# Mutating a minibinder against a BrnT family toxin

The target, a BrnT family toxin from a Bryobacterales bacterium: MSFVYEFEWDRSKASANVTKHAVDFKLAATVFKDPLAATIFDGDHSGDEQRWVTIGKDEDGRYILVVHTFQEVEPNRASVRIISARRPTKPEIAQYEETYQ

The starting binder, 93 residues long: QRILLEVPEEIARRTVEIIRILSPIVKSARAKGKNTAKEYVKGIVEYAKKNPDKYSIPPNFDVDDYDFDDYDDDDDDDDDSRVLQLKALRILQ

The binder's first strand pairs with the target strand running from F3 to W9. Helix 1 crosses a largely aromatic surface that includes target T39, F41, W52 and F70, and helix 2 also reaches target F41. Helix 3 lies against target I40 and the target's C-terminal helix.

All structures and binding changes here come from a computational model, and none is measured. Each step mutates the parent, meaning the best design so far. Residues belong to the binder unless marked as the target's.

## Step 1: D75G

The binder is changed by D75G, with no net effect on predicted binding. Neither aspartate nor glycine at this loop position keeps contact with the target, which probably explains the indifference. The parent stays.

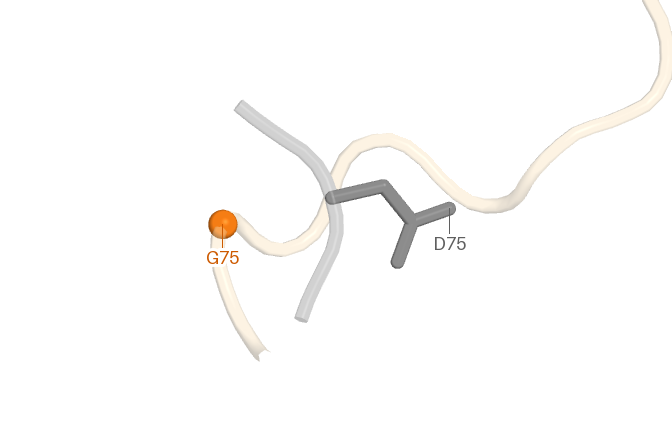
D75G, with the old side chain gray and the new residue orange; target residues, blue in close-ups, are too distant to appear. In every panel, a dashed line is a polar contact in that particular model; some don't hold up in repeat predictions, and the text doesn't count them.

## Step 2: V26I + A37P + L84F

The V26I + A37P + L84F variant is predicted to bind about as well as the parent. In helix 1, the larger I26 keeps target F41 and reaches target W52, while V16 loses target E72. Positions 37 and 84, in helices 2 and 3, stay off the interface. Nothing is carried forward.

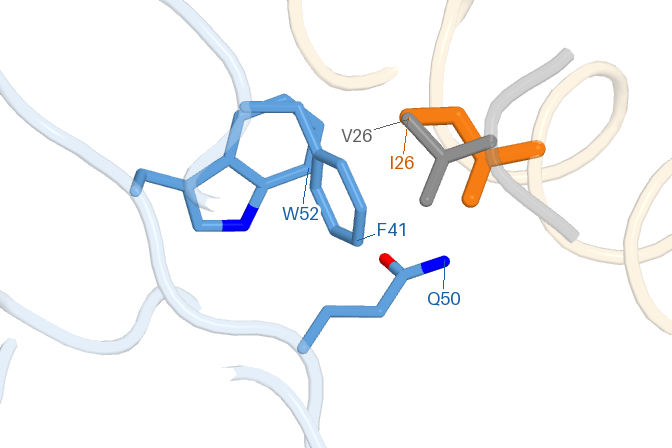
V26I beside target F41, Q50 and W52.

## Step 3: D73L + D75Y + K87H

With the parent as the baseline, D73L + D75Y + K87H raises predicted affinity. Loop positions 73 and 75 make no lasting contact before or after. In helix 3, K87 rests on target Q95, whereas H87 only grazes target T99. Elsewhere, R2 gains a salt bridge to target E6 and L89 meets target Y100.

The mutated residues' own contacts do not explain the gain, and no single mutation can take the credit. All three enter the new parent.

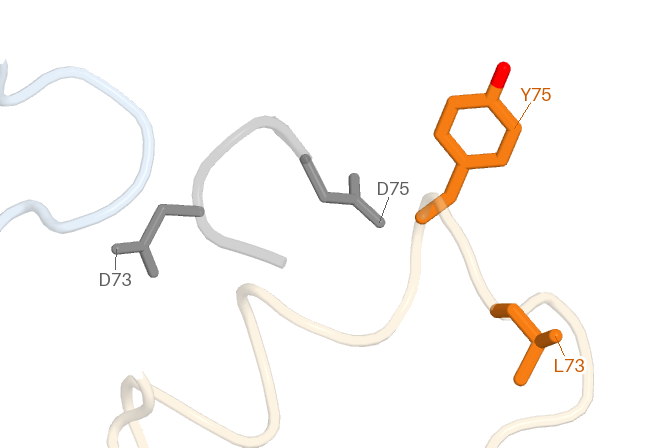
D73L and D75Y, with the old binder overlaid on the new pose and no target residue near enough to draw.

## Step 4: E9Q

E9Q brings no net change in computed binding. At the start of helix 1, either residue makes a backbone hydrogen bond with target M1, an interaction that needs no side-chain charge. Glutamine adds a hydrogen bond to target N76, but R2 loses its salt bridge to target E6. The parent is unchanged.

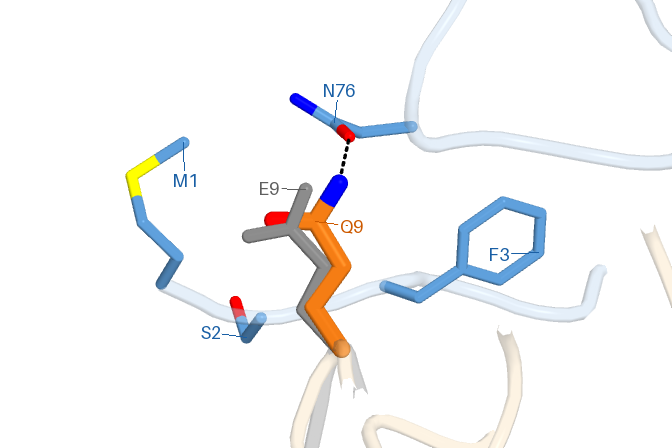
E9Q with target M1, S2, F3 and N76.

## Step 5: R82F

The R82F variant is predicted to bind the target better. In the starting design, R82 of helix 3 forms salt bridges with target D42, D44 and E92, but in the parent it merely brushes target E92. Phenylalanine settles against target I40 and E92. Helix 2 also gains, as T36 meets target F41 and Y40 hydrogen-bonds to the backbone of target T39.

A ring covering nonpolar surface plausibly contributes more than an arginine without a firm partner. R82F is carried forward.

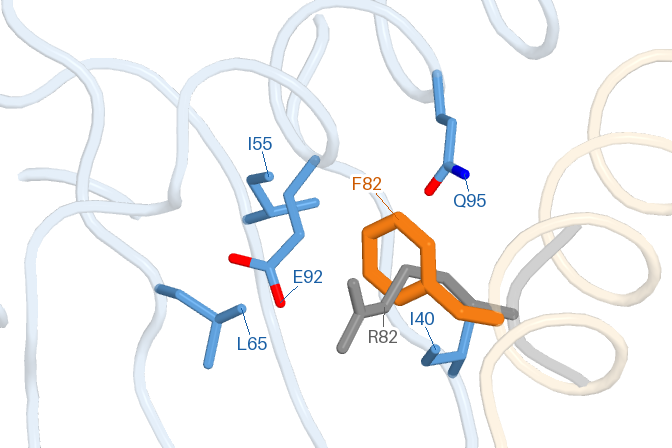
R82F among target I40, I55, L65, E92 and Q95.

## Step 6: R2A

R2A keeps predicted affinity at the parent's level. In this parent, the strand residue R2 forms a salt bridge with target E8, while alanine hardly reaches target F7 and E8. The bridge therefore seems dispensable, as solvent-exposed ion pairs often are. The parent keeps R2.

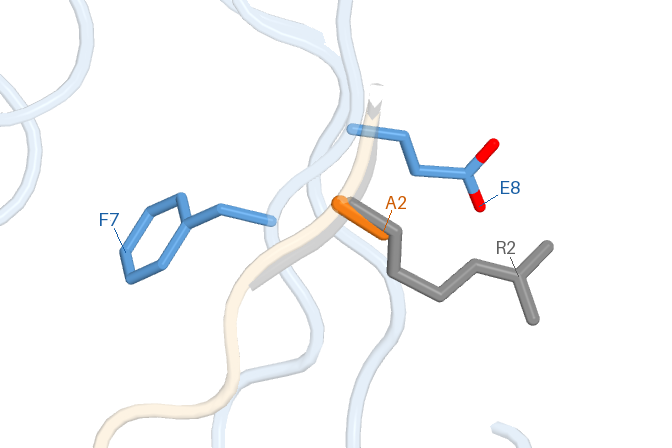
R2A next to target F7 and E8.

## Step 7: T15I + K34L + Q85M

The binder is changed by T15I + K34L + Q85M, and predicted binding is impaired. In helix 1, T15 skims target Y5 and T39, whereas I15 leans on target F32. Loop position 34 stays out of contact. In helix 3, M85 retains target I40 but cannot reproduce glutamine's hydrogen bond to the backbone of target F41. That loss may matter, though it is not isolated here. The variant is dropped.

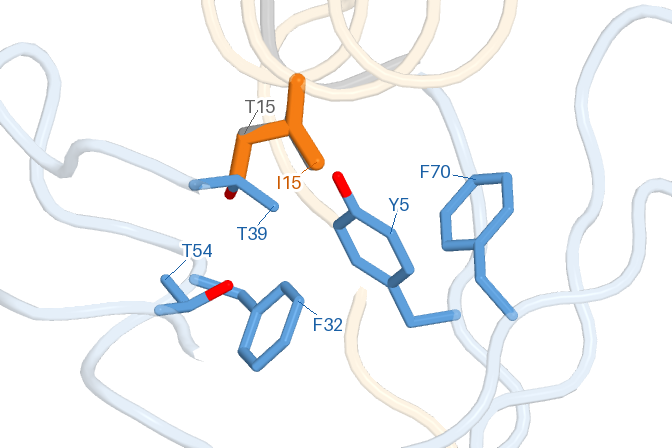
T15I with target Y5, F32, T39, T54 and F70.

## Step 8: S23Q

The S23Q variant is expected to bind worse. S23, in helix 1, hydrogen-bonds to target Q50 through both its backbone and its hydroxyl. Glutamine gives up these bonds and lies against target W52. Both residues are polar, so serine's short reach is probably what suits this spot. S23 stays.

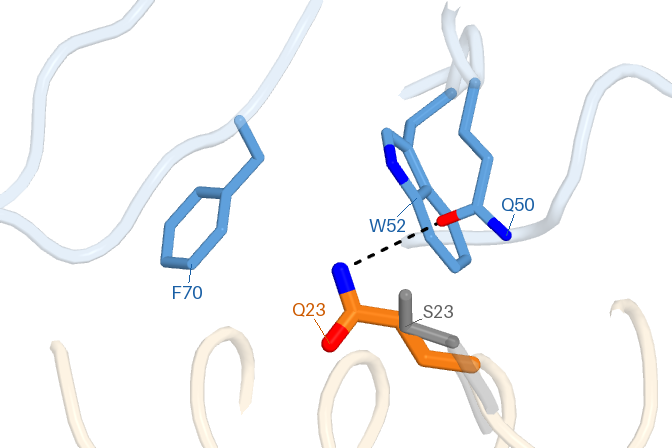
S23Q near target Q50, W52 and F70.

## Step 9: V7Y

Relative to the parent, V7Y sharply lowers predicted affinity. Tyrosine preserves the strand's backbone pairing with target F3, adds contact with target F32 and hydrogen-bonds to the backbone of target A29. However, valine's packing against target F3 disappears, and along the strand R2, I3 and L5 lose target E8, K26 and K33, respectively. The bulky ring may unsettle the whole strand. V7 is retained.

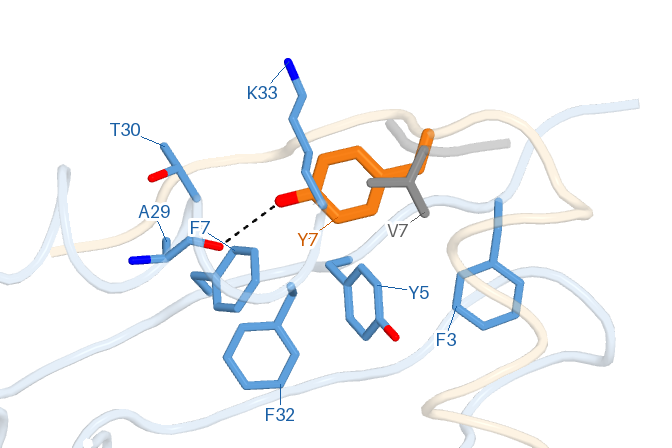
V7Y among target F3, Y5, A29, F32 and K33.

## Step 10: Q1Y + Q85W

Introducing Q1Y + Q85W impairs modelled binding. At the strand's tip, Y1 keeps the backbone pairing with target W9 and reaches target R11, but loses glutamine's additional hydrogen bond to target W9. W85 covers target I40 and F41 without bonding to the latter's backbone. Both mutations trade a hydrogen bond for packing, and together the trade appears unfavorable. Neither is kept.

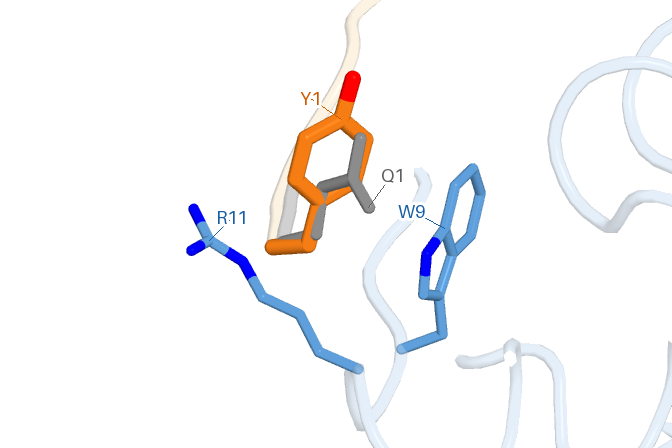
Q1Y beside target W9 and R11.

## Step 11: R2V + I19L

The R2V + I19L variant is predicted to bind far worse. V2 exchanges the salt bridge with target E8 for contact with target E6. In helix 1, L19 touches target T39, W52 and F70 just as I19 does, so the contacts do not explain the drop. Since R2A is tolerated, suspicion falls on leucine's different branching, although valine is not cleared. The parent stands.

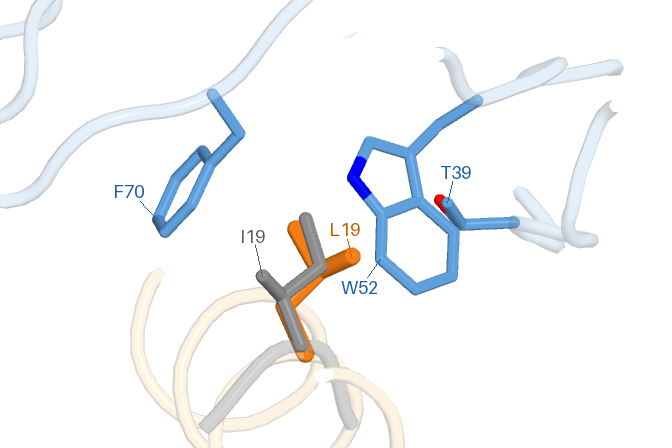
I19L against target T39, W52 and F70.

## Step 12: P8M + I11L + L89I

Compared with the parent, P8M + I11L + L89I lowers computed affinity. Strand position 8 has only glancing contact either way. In helix 1, L11 holds target P35 but loses target K33; in helix 3, I89 holds target Y100 but loses target A38. Shape may matter even between isomers, though removing the rigid proline could also contribute. These mutations are set aside.

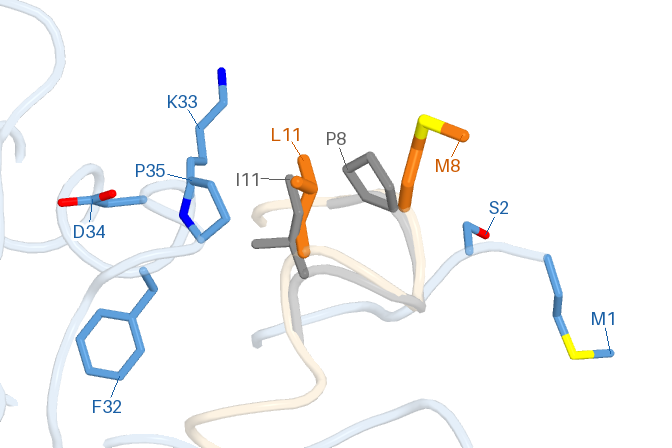
I11L and P8M with target M1, S2, K33 and P35.

## Step 13: Q1Y + L5Y

The binder is changed by Q1Y + L5Y, and a large loss of predicted binding follows. Y1 again sacrifices a hydrogen bond to target W9. The binder's Y5 keeps leucine's strand pairing and its contacts with target F7 and K33, adding target A29, T30 and a hydrogen bond to the backbone of target K26. Meanwhile I3 loses target K26. As in step 9, crowding between strand and target helix is plausible. The parent remains.

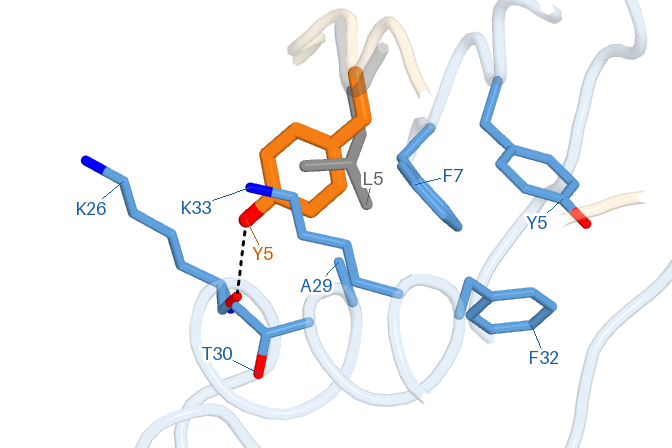
L5Y among target F7, K26, A29, T30 and K33.

## Step 14: L22Q

The L22Q variant is expected to bind about as well. In helix 1, glutamine maintains leucine's contact with target W52 and hydrogen-bonds to the backbone of target T39. Y40 loses its own bond to that backbone, so one interaction may simply replace another. L22 stays.

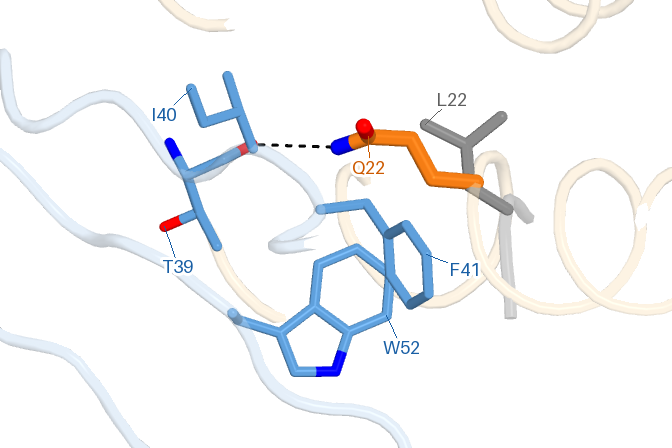
L22Q with target T39, I40, F41 and W52.

## Step 15: I19L + L89E

With the parent as the baseline, I19L + L89E greatly lowers predicted affinity. L19 again has the same partners as isoleucine. Position 89 leaves target A38 and Y100 for target I40, placing a charge beside a nonpolar side chain, which may be costly. I19L is now common to two large losses, suggestive but short of proof. Neither mutation is adopted.

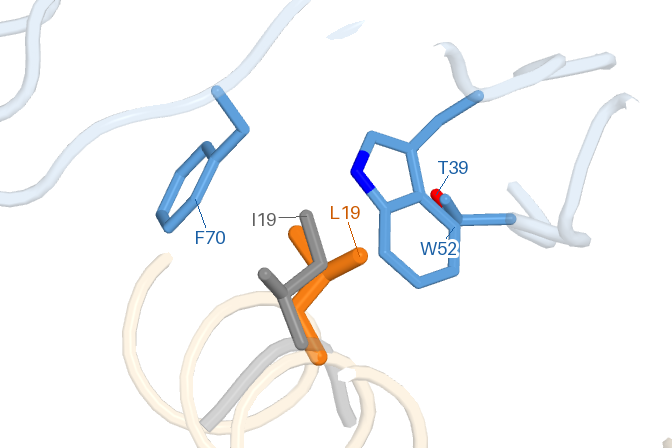
I19L beside target T39, W52 and F70.

## Step 16: Q1R + V26W

Introducing Q1R + V26W severely impairs modelled binding. R1 still pairs with and rests on target W9, but lacks glutamine's extra hydrogen bond. W26 spreads beyond target F41 to target G43, S46 and Q50, while several strand contacts vanish. Tryptophan may be too bulky beside this target loop, though either mutation could be responsible. The parent is retained.

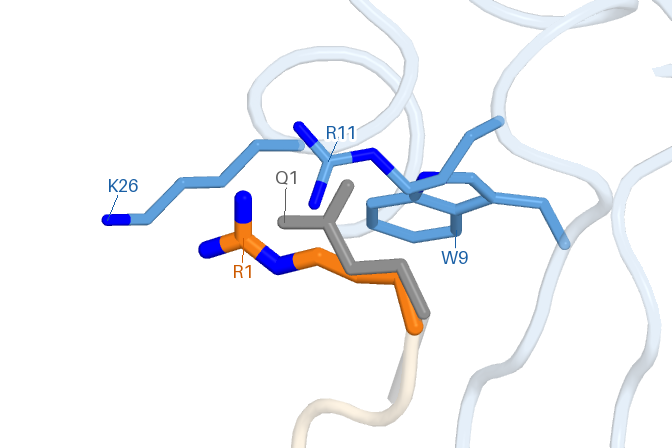
Q1R near target W9, R11 and K26.

## Step 17: I3Q + V26M

The I3Q + V26M variant is predicted to bind better. In the strand, Q3 keeps the backbone pairing with target F7 and contact with target W9 and K26, but no longer packs against target F7. M26, like valine, sits on target F41.

The new contacts arise elsewhere in helix 1, where T15 hydrogen-bonds to target T39 and R20 to the backbone of target P75. This suggests a subtle reseating of the helix, attributable to neither mutation alone. Both join the parent.

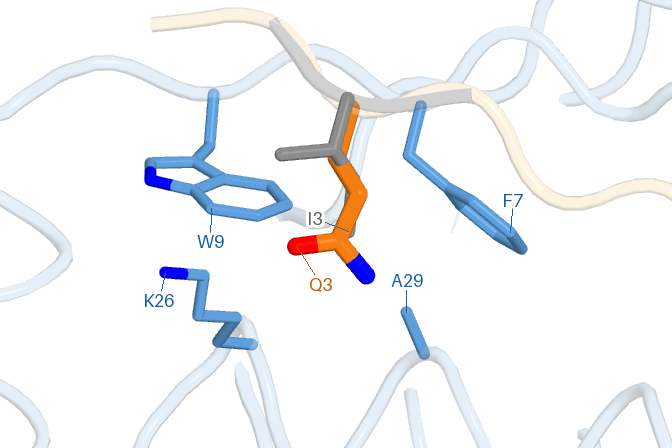
I3Q with target F7, W9, K26 and A29.

## Step 18: R20I + M26W

Against this parent, R20I + M26W strongly lowers predicted affinity. I20 scarcely reaches target E72, forfeiting arginine's salt bridge there and its hydrogen bond to target P75. W26 keeps target F41 and adds target G43, while S23 loses its backbone bond to target Q50. Lost polar contacts and excess bulk could both contribute. The variant is discarded.

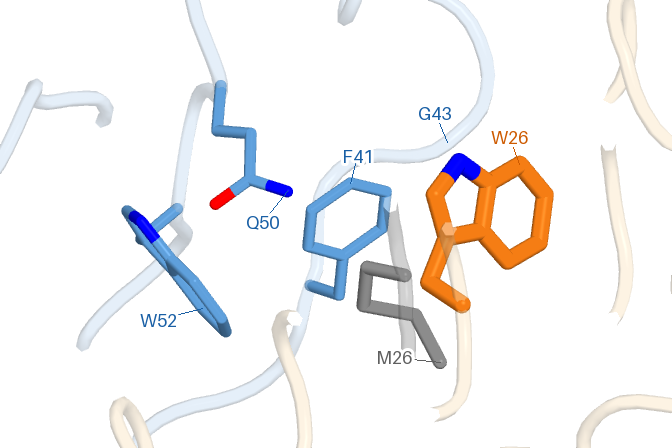
M26W among target F41, G43, Q50 and W52.

## What this target wants from a binder

The best design comes from step 17 and carries I3Q + V26M + D73L + D75Y + R82F + K87H. It is predicted to bind far better than the start, and its interface is modelled with confidence.

Its sequence: QRQLLEVPEEIARRTVEIIRILSPIMKSARAKGKNTAKEYVKGIVEYAKKNPDKYSIPPNFDVDDYDFDDYDLDYDDDDDSFVLQLHALRILQ

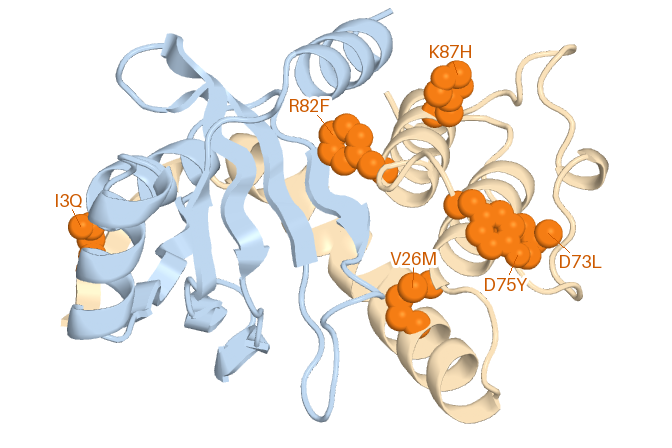
The final complex, with the target pale blue, the binder pale orange and side chains that differ from the start as orange spheres.

Along the strand, the predictions favor backbone pairing through positions 1, 3, 5 and 7, with glutamine at 1 and modest aliphatic side chains at 5 and 7. Position 3 accepts glutamine, and position 2 can do without its charge.

In helix 1, they favor isoleucine at 19 against target T39, W52 and F70, arginine at 20 facing target E72, and a small hydrogen-bonding serine at 23 for target Q50. Position 26 suits a medium-sized nonpolar residue on target F41. In helix 3, they favor phenylalanine at 82 on target I40, glutamine at 85 for the backbone of target F41, and leucine at 89.

The clearest mutations to avoid are V7Y and S23Q, each tested alone. L5Y, I19L, tryptophan at 26 and replacements of Q1, R20, Q85 or L89 are also disfavored, though only ever seen in combinations. Throughout, the predictions tend to reward side chains that fit and preserve existing hydrogen bonds over those that merely touch more of the target.